Recognition of a DUF4189 domain by a small helical binder

A tyrosine, offering a broad ring for packing and a hydroxyl for hydrogen bonding, lay on a strand of the binding site in the target, a DUF4189 domain-containing protein from an Alphaproteobacteria bacterium. The site also included a patch of cysteine, glutamine and phenylalanine, and a helical stretch bearing lysine and arginine.

Target sequence: MELTKGFSKTALASAALALGFGFGAVPAQARDVCGWYAIAFCSKGSGPAYDFADRGWGQVIKTNAYRGFQRGFFCVVSGPQSQASAKRDARLARQNGVSRSAYVKRACTDESNVGD

Starting binder, 71 residues: RFRFDLSEEELYNILKRFFGDGDGAYNFAHALANYDDDDDEDLYRYLKSELKDLYKKNPELKDLYHYFFDD

A model of the two together, with the target as the first chain:
């Protein structure tokens, strides 16, 4: 019942597709790692994010290095992983009192930013 | 053009003016933008309650509230 969405198609598309890659010759291919992230907390300052992560849920990322995040933040996340696995982590964060708004999104980054 | 595109960033920019701090606005706006039909009821109820509280204090958010929570 509460699932009536007037805008589902609006979330889809347009922005991701249109920009084709410029033809700049990029001889060395950075290896993008894409996957789903559960996000529990974001802040503009790094201090609050690291303090949050000290609880043991997730790790701090700088959003400037991740395509799919709004720039200028530090976020405490779990990922990259499958969508289902990220949704489970976000659900556990909400149920265990880590974050009431924990959610998931897909993002991509250079492989050097992914610890495992 | 024909329709109002409500990206995560646009939603954050709309909402940050009604929050006391931008980190709260970021967290809320991005959770709201990424919520889907398969998410748990606890997330739905939290997002609805928070946006309703904002709308009660800021009547200009009426259309945004009803866009997400058509009740």
């Amino acid at each position: 019942m509460e699932l009536t969405k007037g805008f589902s198609k609006t979330a889809l598309a347009s922005a991701a597709l249109a920009l084709g890659f410029g033809f700049g010759a990029v001889p060395a291919q950075a290896r993008d790692v894409c996957g789903w992230y559960a996000i529990a907390f974001c802040s503009k300052g790094s201090g609050p994010a690291y303090d949050f992560a000290d609880r043991g849920w997730g790790q701090v990322i700088k959003t400037n290095a991740y395509r799919g995040f709004q720039r200028g933040f530090f976020c405490v996340v779990s990922g990259p992983q499958s969508q289902a696995s990220a949704k489970r982590d976000a659900r556990l964060a909400r149920q265990n009192g880590v974050s009431r708004s924990a959610y998931v999104k897909r993002a991509c980054t250079d492989e050097s930013n992914v610890g495992d | 053009r024909f329709r109002f595109d409500l990206s995560e960033e646009e939603l954050y920019n709309i909402l940050k003016r009604f929050f006391g701090d931008g980190d709260g606005a970021y967290n809320f706006a991005h959770a709201l933008a990424n919520y889907d039909d398969d998410d748990d009821e606890d997330l739905y109820r939290y997002l609805k309650s928070e946006l309703k509280d904002l709308y009660k204090k800021n009547p200009e958010l009426k259309d945004l509230y009803h866009y997400f929570f058509d009740d």

The binder's second helix began against the target's strands, with His30, Ala31 and Asn34 gathered on that tyrosine, target Tyr103. The acidic loop that followed faced target Lys87, Arg91 and Arg94. All structures and effects on binding here were computed, and are plausible estimates rather than measurements. Each trial altered the working design, meaning the best binder so far. Residues belong to the binder unless marked as the target's.

In trial 1, with arginine 3 changed to phenylalanine and tyrosine 12 to lysine, the binder ended up far weaker in the prediction. Tyr12, in the first helix, had rested against target Gln70, while Arg3 had no lasting contact. The variant could not be placed reliably. Trading a ring for a positive charge near a basic surface may have hurt, but neither substitution was tested alone.

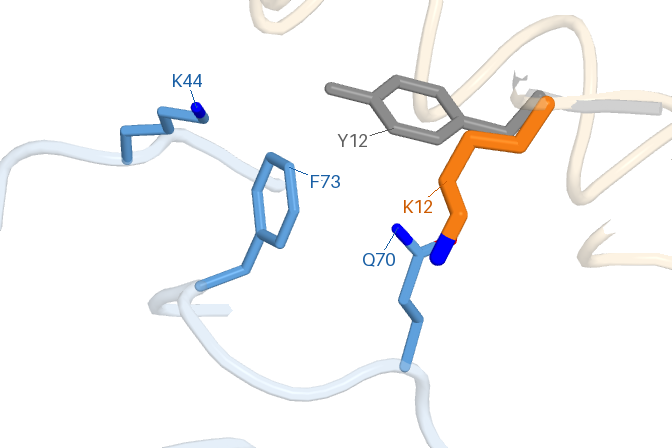
Tyrosine 12 to lysine near target Lys44, Gln70 and Phe73, with the old side chain gray, the new one orange and target residues blue. Only one of the repeated predictions is pictured each time, with dashes for its possible hydrogen bonds; the discussion ignores those that don't recur across predictions.

Trial 2 changed aspartate 23 to glutamate, asparagine 27 to aspartate and aspartate 40 to glutamate, and the predicted outcome was a large loss of affinity. Asp23 and Asn27 had hydrogen-bonded to the backbone of target Lys44 and Cys42, respectively, and Asp40 had paired with target Arg91 and Arg94. No dependable complex emerged. Bonds to a backbone demand the right reach and pairing of donor with acceptor, so even these conservative substitutions could have broken them.

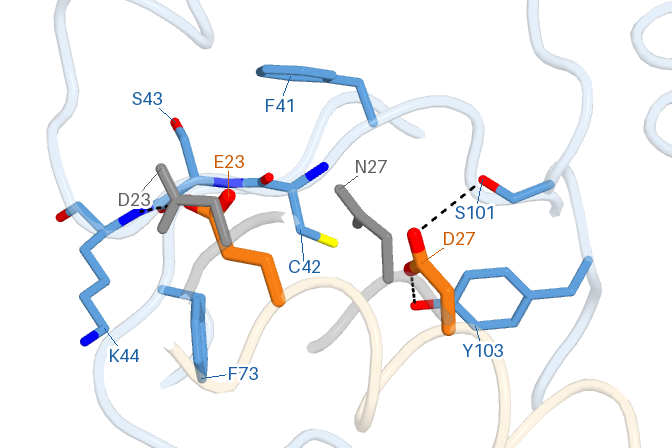
Asparagine 27 to aspartate and aspartate 23 to glutamate, beside target Cys42, Ser43 and Lys44.

Against the working design, trial 3's asparagine 27 to tryptophan, aspartate 37 to asparagine and tyrosine 67 to phenylalanine were predicted to leave a much poorer binder. Of the original residues, only Asn27 had steadily engaged the target. A bulky indole probably fitted badly where a small amide had met the backbone of target Cys42, although the variant's placement was too uncertain to confirm this.

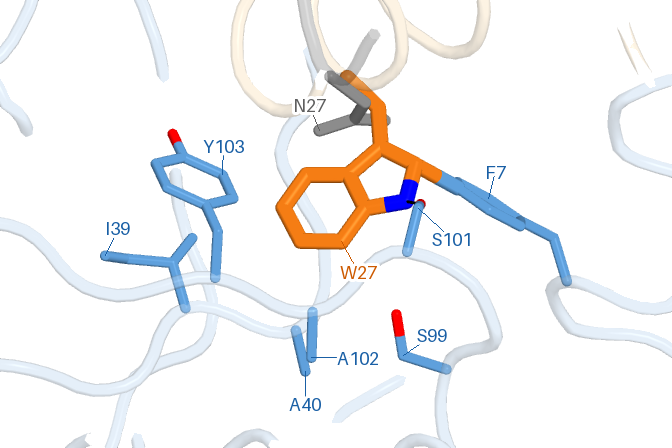
Asparagine 27 to tryptophan, with target residues including Ser101, Ala102 and Tyr103.

What alanine 31 to glutamate, tyrosine 35 to glutamine and aspartate 40 to tryptophan produced in trial 4 was far weaker predicted binding. Ala31 had nestled against target Ser101 and Tyr103, Asp40 had formed salt bridges, and Tyr35 had no regular partner. With no trustworthy arrangement to inspect, crowding at position 31 and the missing charge at 40 both remained possible causes.

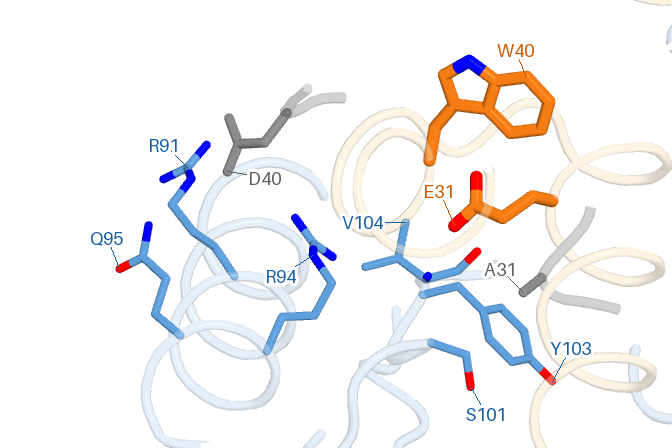
Alanine 31 to glutamate and aspartate 40 to tryptophan, with target Arg91, Arg94, Ser101 and Tyr103.

The takeaway from trial 5, histidine 30 to asparagine, was that predicted binding improved. His30 had hydrogen-bonded to target Gln70 and lain against both it and target Tyr103. Asn30 kept the tyrosine contact and bonded instead to target Lys105, whose ammonium group was a natural donor for an amide oxygen. This apparently outweighed the loss of the salt bridge from Asp40 to target Arg91, and Asn30 was carried forward.

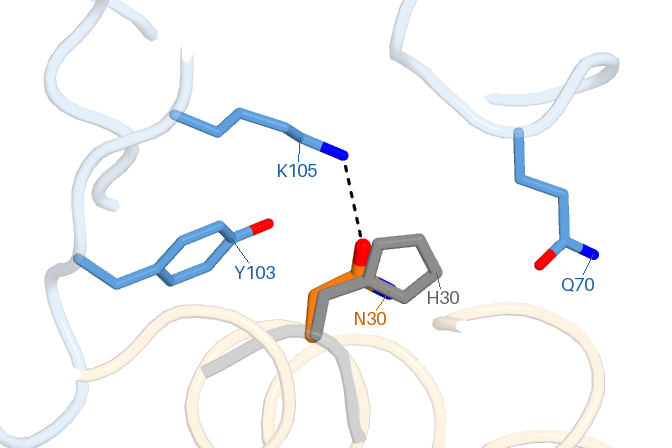
Histidine 30 to asparagine, among target Gln70, Tyr103 and Lys105.

The trial 6 variant, with tyrosine 26 to phenylalanine and asparagine 34 to glutamate, was built from this new working design and was modelled as the weaker binder. Phe26 covered target Cys42, Gln70 and Phe73 as the tyrosine had, and Glu34 stayed against target Tyr103 and Lys105. Asp40 regained its bridge to target Arg91, but Asn30 lost its bond to target Lys105, perhaps disturbed by the acid one helical turn away.

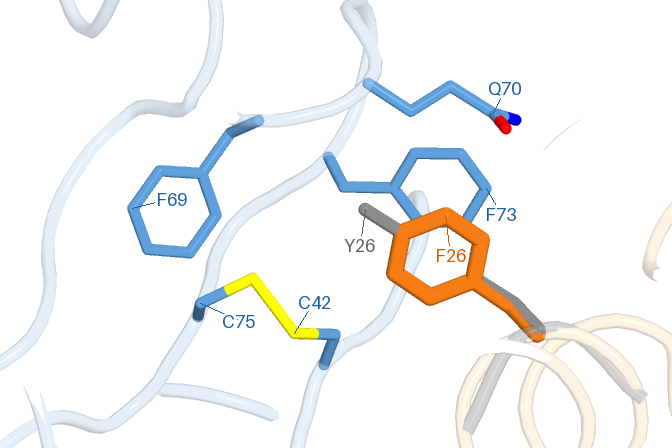
Tyrosine 26 to phenylalanine, against target Cys42, Gln70 and Phe73.

With glycine 22 changed to glutamate and tyrosine 26 to phenylalanine in trial 7, the binder ended up stronger in the prediction. The ring kept its partners, and Glu22 grazed target Lys44, where glycine had made no steady contact. Tyr12 also gained contact with target Phe73, and Asp23 a hydrogen bond to target Ser43. Glutamate may have offered both a complementary charge and a steadier helix, though the credit could not be divided. Both substitutions were kept.

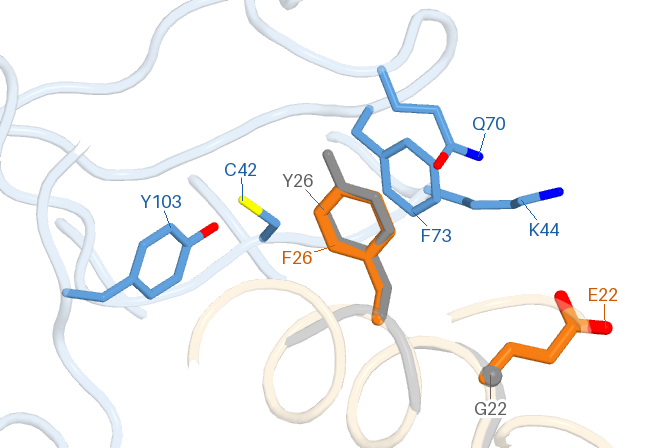
Tyrosine 26 to phenylalanine and glycine 22 to glutamate, with target Cys42, Lys44, Gln70 and Phe73.

For trial 8, phenylalanine 26 to glycine and aspartate 70 to serine, the predicted outcome was a steep loss of affinity. Gly26 gave up the ring's contacts with target Cys42, Gln70 and Phe73, and Asp23 lost its bond to target Ser43. Position 70 had no lasting contact in either form, so the uncovered patch was the likelier explanation.

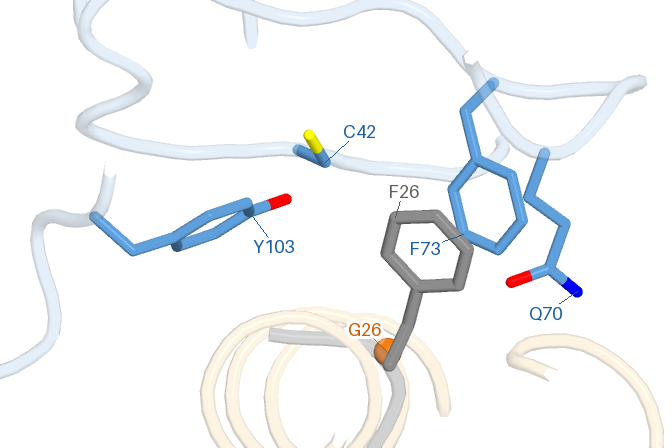
Phenylalanine 26 to glycine, facing target Cys42, Gln70 and Phe73.

In trial 9, phenylalanine 2 to glycine, glutamate 8 to serine and glutamate 22 to lysine were predicted to leave the binder much poorer than the working design. Glu8 had formed a salt bridge with target Lys105, whereas Ser8 only brushed target Gln70. Position 22 lost touch with target Lys44, position 2 remained uninvolved, and the binder shifted. Removing two acids and adding a base plausibly worked against this positively charged site.

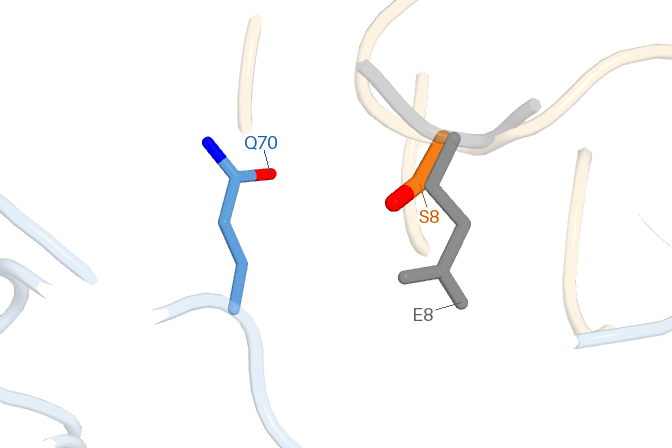
Glutamate 8 to serine, near target Gln70.

What phenylalanine 19 to methionine, alanine 29 to glycine and aspartate 39 to glutamate produced in trial 10 was tighter predicted binding. In the acidic loop, Glu39 preserved the packing and salt bridge with target Lys87, although a backbone hydrogen bond to target Arg91 disappeared. Positions 19 and 29 had no steady target contact before or after. The contacts did not explain the gain, and all three substitutions entered the working design.

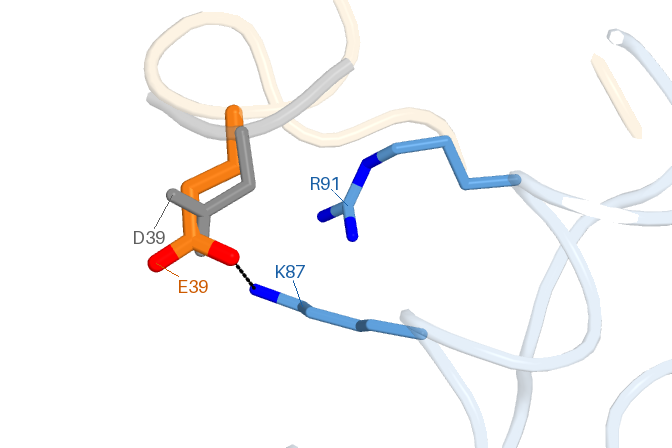
Aspartate 39 to glutamate, beside target Lys87 and Arg91.

The finding for trial 11, asparagine 34 to glutamate alone, was that computed binding deteriorated. Asn34 had leaned on target Tyr103, and Glu34 did so too while adding a salt bridge to target Lys105. However, the binder moved, Asn30 formed a hydrogen bond to target Tyr103, and Ala31 came away from target Ser101. The new ion pair seemingly did not repay the cost of accommodating a charge there.

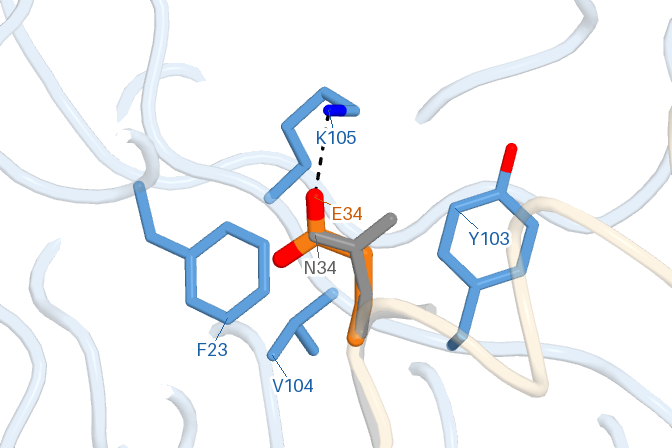
Asparagine 34 to glutamate, with target Tyr103, Val104 and Lys105.

The asparagine 34 to aspartate variant of trial 12, built from the same working design, was by far the weaker predicted binder. Asp34 only skimmed target Tyr103, Val104 and Lys105, and Asn30 again bonded to that tyrosine. Because aspartate and asparagine are nearly equal in size, the result suggested that the negative charge, or the loss of the amide, mattered more than bulk.

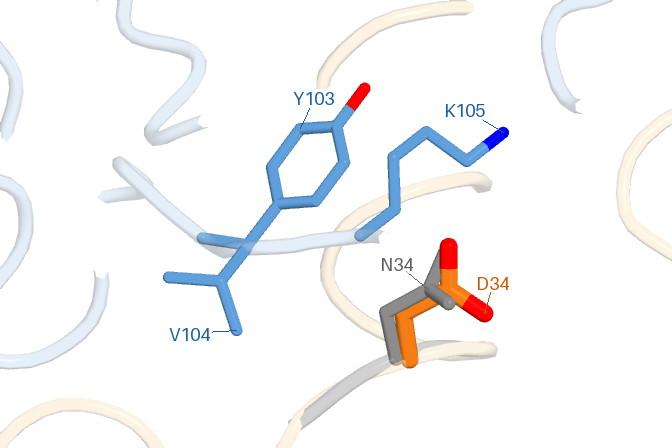
Asparagine 34 to aspartate, with target Tyr103, Val104 and Lys105.

When trial 13 changed asparagine 27 to serine and asparagine 30 to histidine, the binder ended up with far lower predicted affinity. Asn27 had fitted against target Phe41 and Cys42 and bonded to the latter's backbone, whereas the shorter serine made only glancing contacts. His30 bonded to target Gln70 in place of target Lys105. Histidine had already compared poorly at that position, so both substitutions probably contributed.

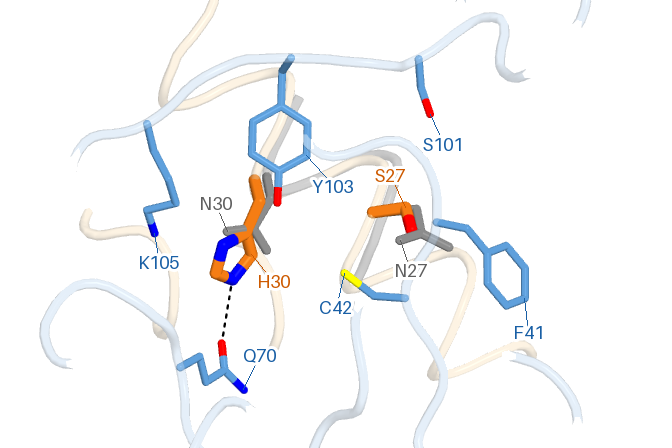
Asparagine 27 to serine and asparagine 30 to histidine, with target Phe41, Cys42, Gln70, Tyr103 and Lys105.

Trial 14 combined glutamate 9 to leucine with phenylalanine 26 to lysine, and the predicted outcome was a large loss of affinity. Position 9 scarcely reached target Gln70 either way. Lys26 hydrogen-bonded to that glutamine and still lay on target Phe73, but left target Cys42. The binder shifted, and Glu39 lost its bridge to target Lys87. A flexible, charged chain appeared to be a poor replacement for a flat, nonpolar ring.

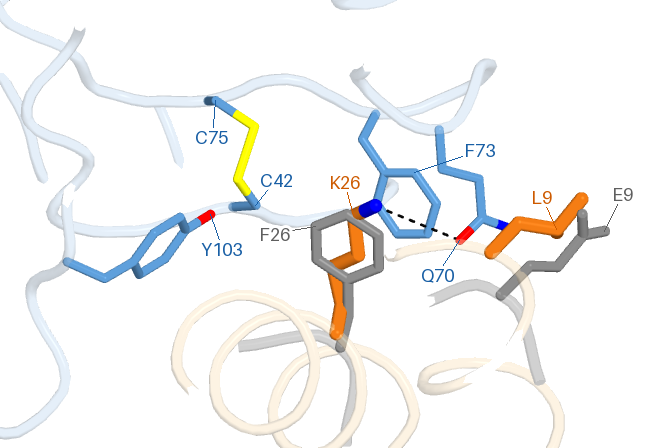
Phenylalanine 26 to lysine and glutamate 9 to leucine, near target Cys42, Gln70 and Phe73.

Against the working design, trial 15's asparagine 34 to glutamate and aspartate 70 to asparagine were predicted to leave a poorer binder. Glu34 again added a salt bridge with target Lys105 to the existing contact with target Tyr103, while position 70 stayed out of the interface. The result echoed that of Glu34 alone, with no sign of compensation from Asn70.

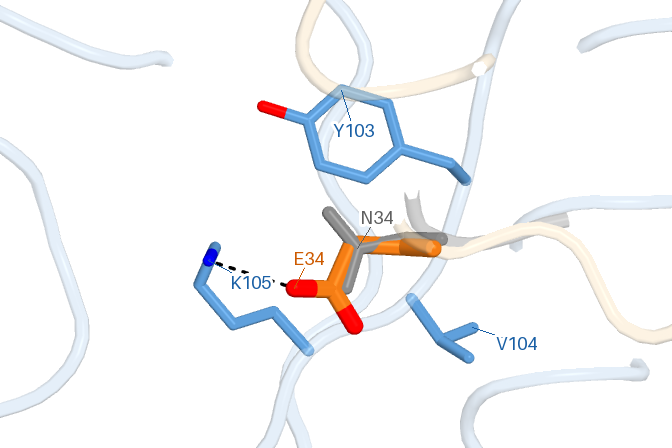
Asparagine 34 to glutamate, beside target Tyr103, Val104 and Lys105.

What glycine 20 to proline produced in trial 16 was essentially unaltered predicted binding. Neither residue made a lasting contact with the target, and the loop before the second helix apparently tolerated the stiffer backbone. The working design retained glycine.

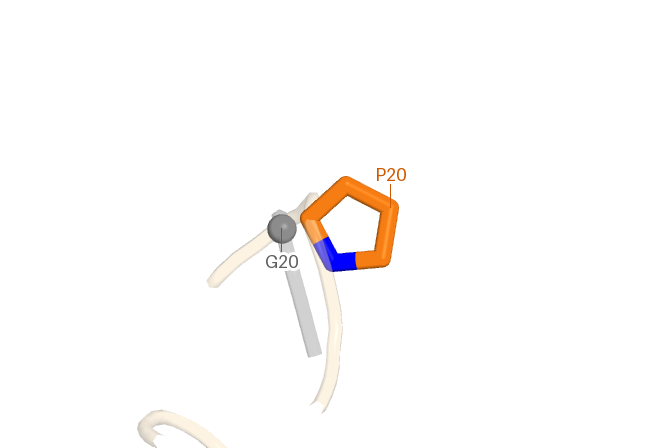
Glycine 20 to proline, with no target residue close enough to be drawn.

The upshot of trial 17, arginine 3 to serine, glycine 24 to glutamate and asparagine 34 to glutamate, was that modelled binding deteriorated sharply. Glu34 lay against target Tyr103 and Lys105 without a salt bridge, and positions 3 and 24 remained without steady partners. Tyr12 and Asn30 even gained hydrogen bonds, to target Lys44 and Tyr103 respectively. Glu34 was a likely contributor, but the contacts left the size of the loss unexplained.

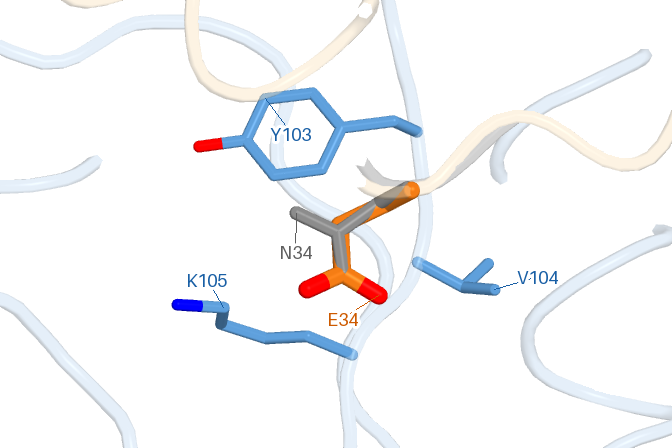
Asparagine 34 to glutamate, near target Tyr103, Val104 and Lys105.

The trial 18 variant carried glutamate 8 to alanine and aspartate 40 to glutamate, and was expected to bind more weakly than the working design. Ala8 could not keep the salt bridge to target Lys105, whereas Glu40 maintained the one to target Arg94. Asp23 also lost its bond to target Ser43, and Ala31 its contact with target Ser101. As in trial 9, removal of the acid at position 8 was a plausible but unisolated cause.

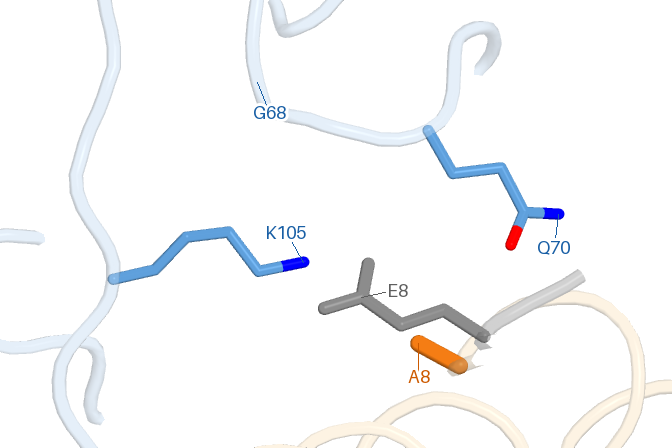
Glutamate 8 to alanine, with target Gly68, Gln70 and Lys105.

With glycine 20 changed to proline, asparagine 34 to glutamate and aspartate 40 to glutamine in trial 19, the binder ended up far weaker in the prediction. It settled differently, with Glu34 off target Tyr103 and Gln40 merely brushing target Val104, the bridge to target Arg94 gone. Since the proline alone had been neutral, the other two substitutions were the likelier causes.

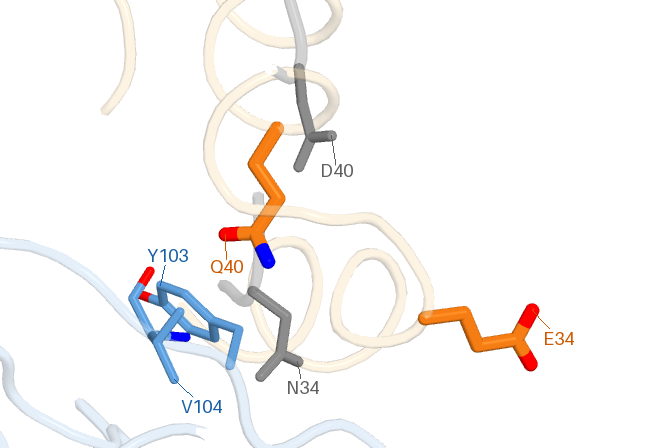
Asparagine 34 to glutamate and aspartate 40 to glutamine, with target Tyr103 and Val104.

The best design overall was that of trial 10, which was predicted to bind far better than the start. It carried Met19, Glu22, Phe26, Gly29, Asn30 and Glu39, and in its confidently modelled interface Glu22 formed a salt bridge with target Lys44.

Final sequence: RFRFDLSEEELYNILKRFMGDEDGAFNFGNALANYDDDEDEDLYRYLKSELKDLYKKNPELKDLYHYFFDD

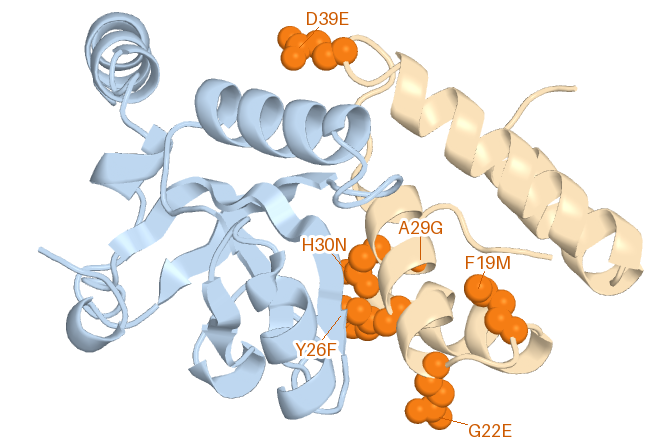
The whole final complex, with the target pale blue, the binder pale orange and side chains that differ from the start as orange spheres.

The predictions favored an interface carried by the second helix. It had an aromatic ring at position 26 over target Cys42, Gln70 and Phe73, with Asp23 and Asn27 reaching the target's backbone. Around target Tyr103 they favored compact, neutral side chains: Ala31, Asn34 and an Asn30 able to bond to target Lys105. Tyr12, Leu43 and Tyr46 supplied flanking packing, though the latter two were never varied.

Acids were favored around this core, at position 8 for target Lys105, 22 for target Lys44, 36 and 39 for target Lys87, and 40 and 42 for target Arg94. The clearest thing to avoid was an acid at position 34, which lowered predicted affinity even when it made a salt bridge. Less directly, the combined substitutions argued against removing the rings at 12 and 26, replacing Asn27, putting a large charged residue at 31, or stripping away the acids that faced the target's lysines and arginines.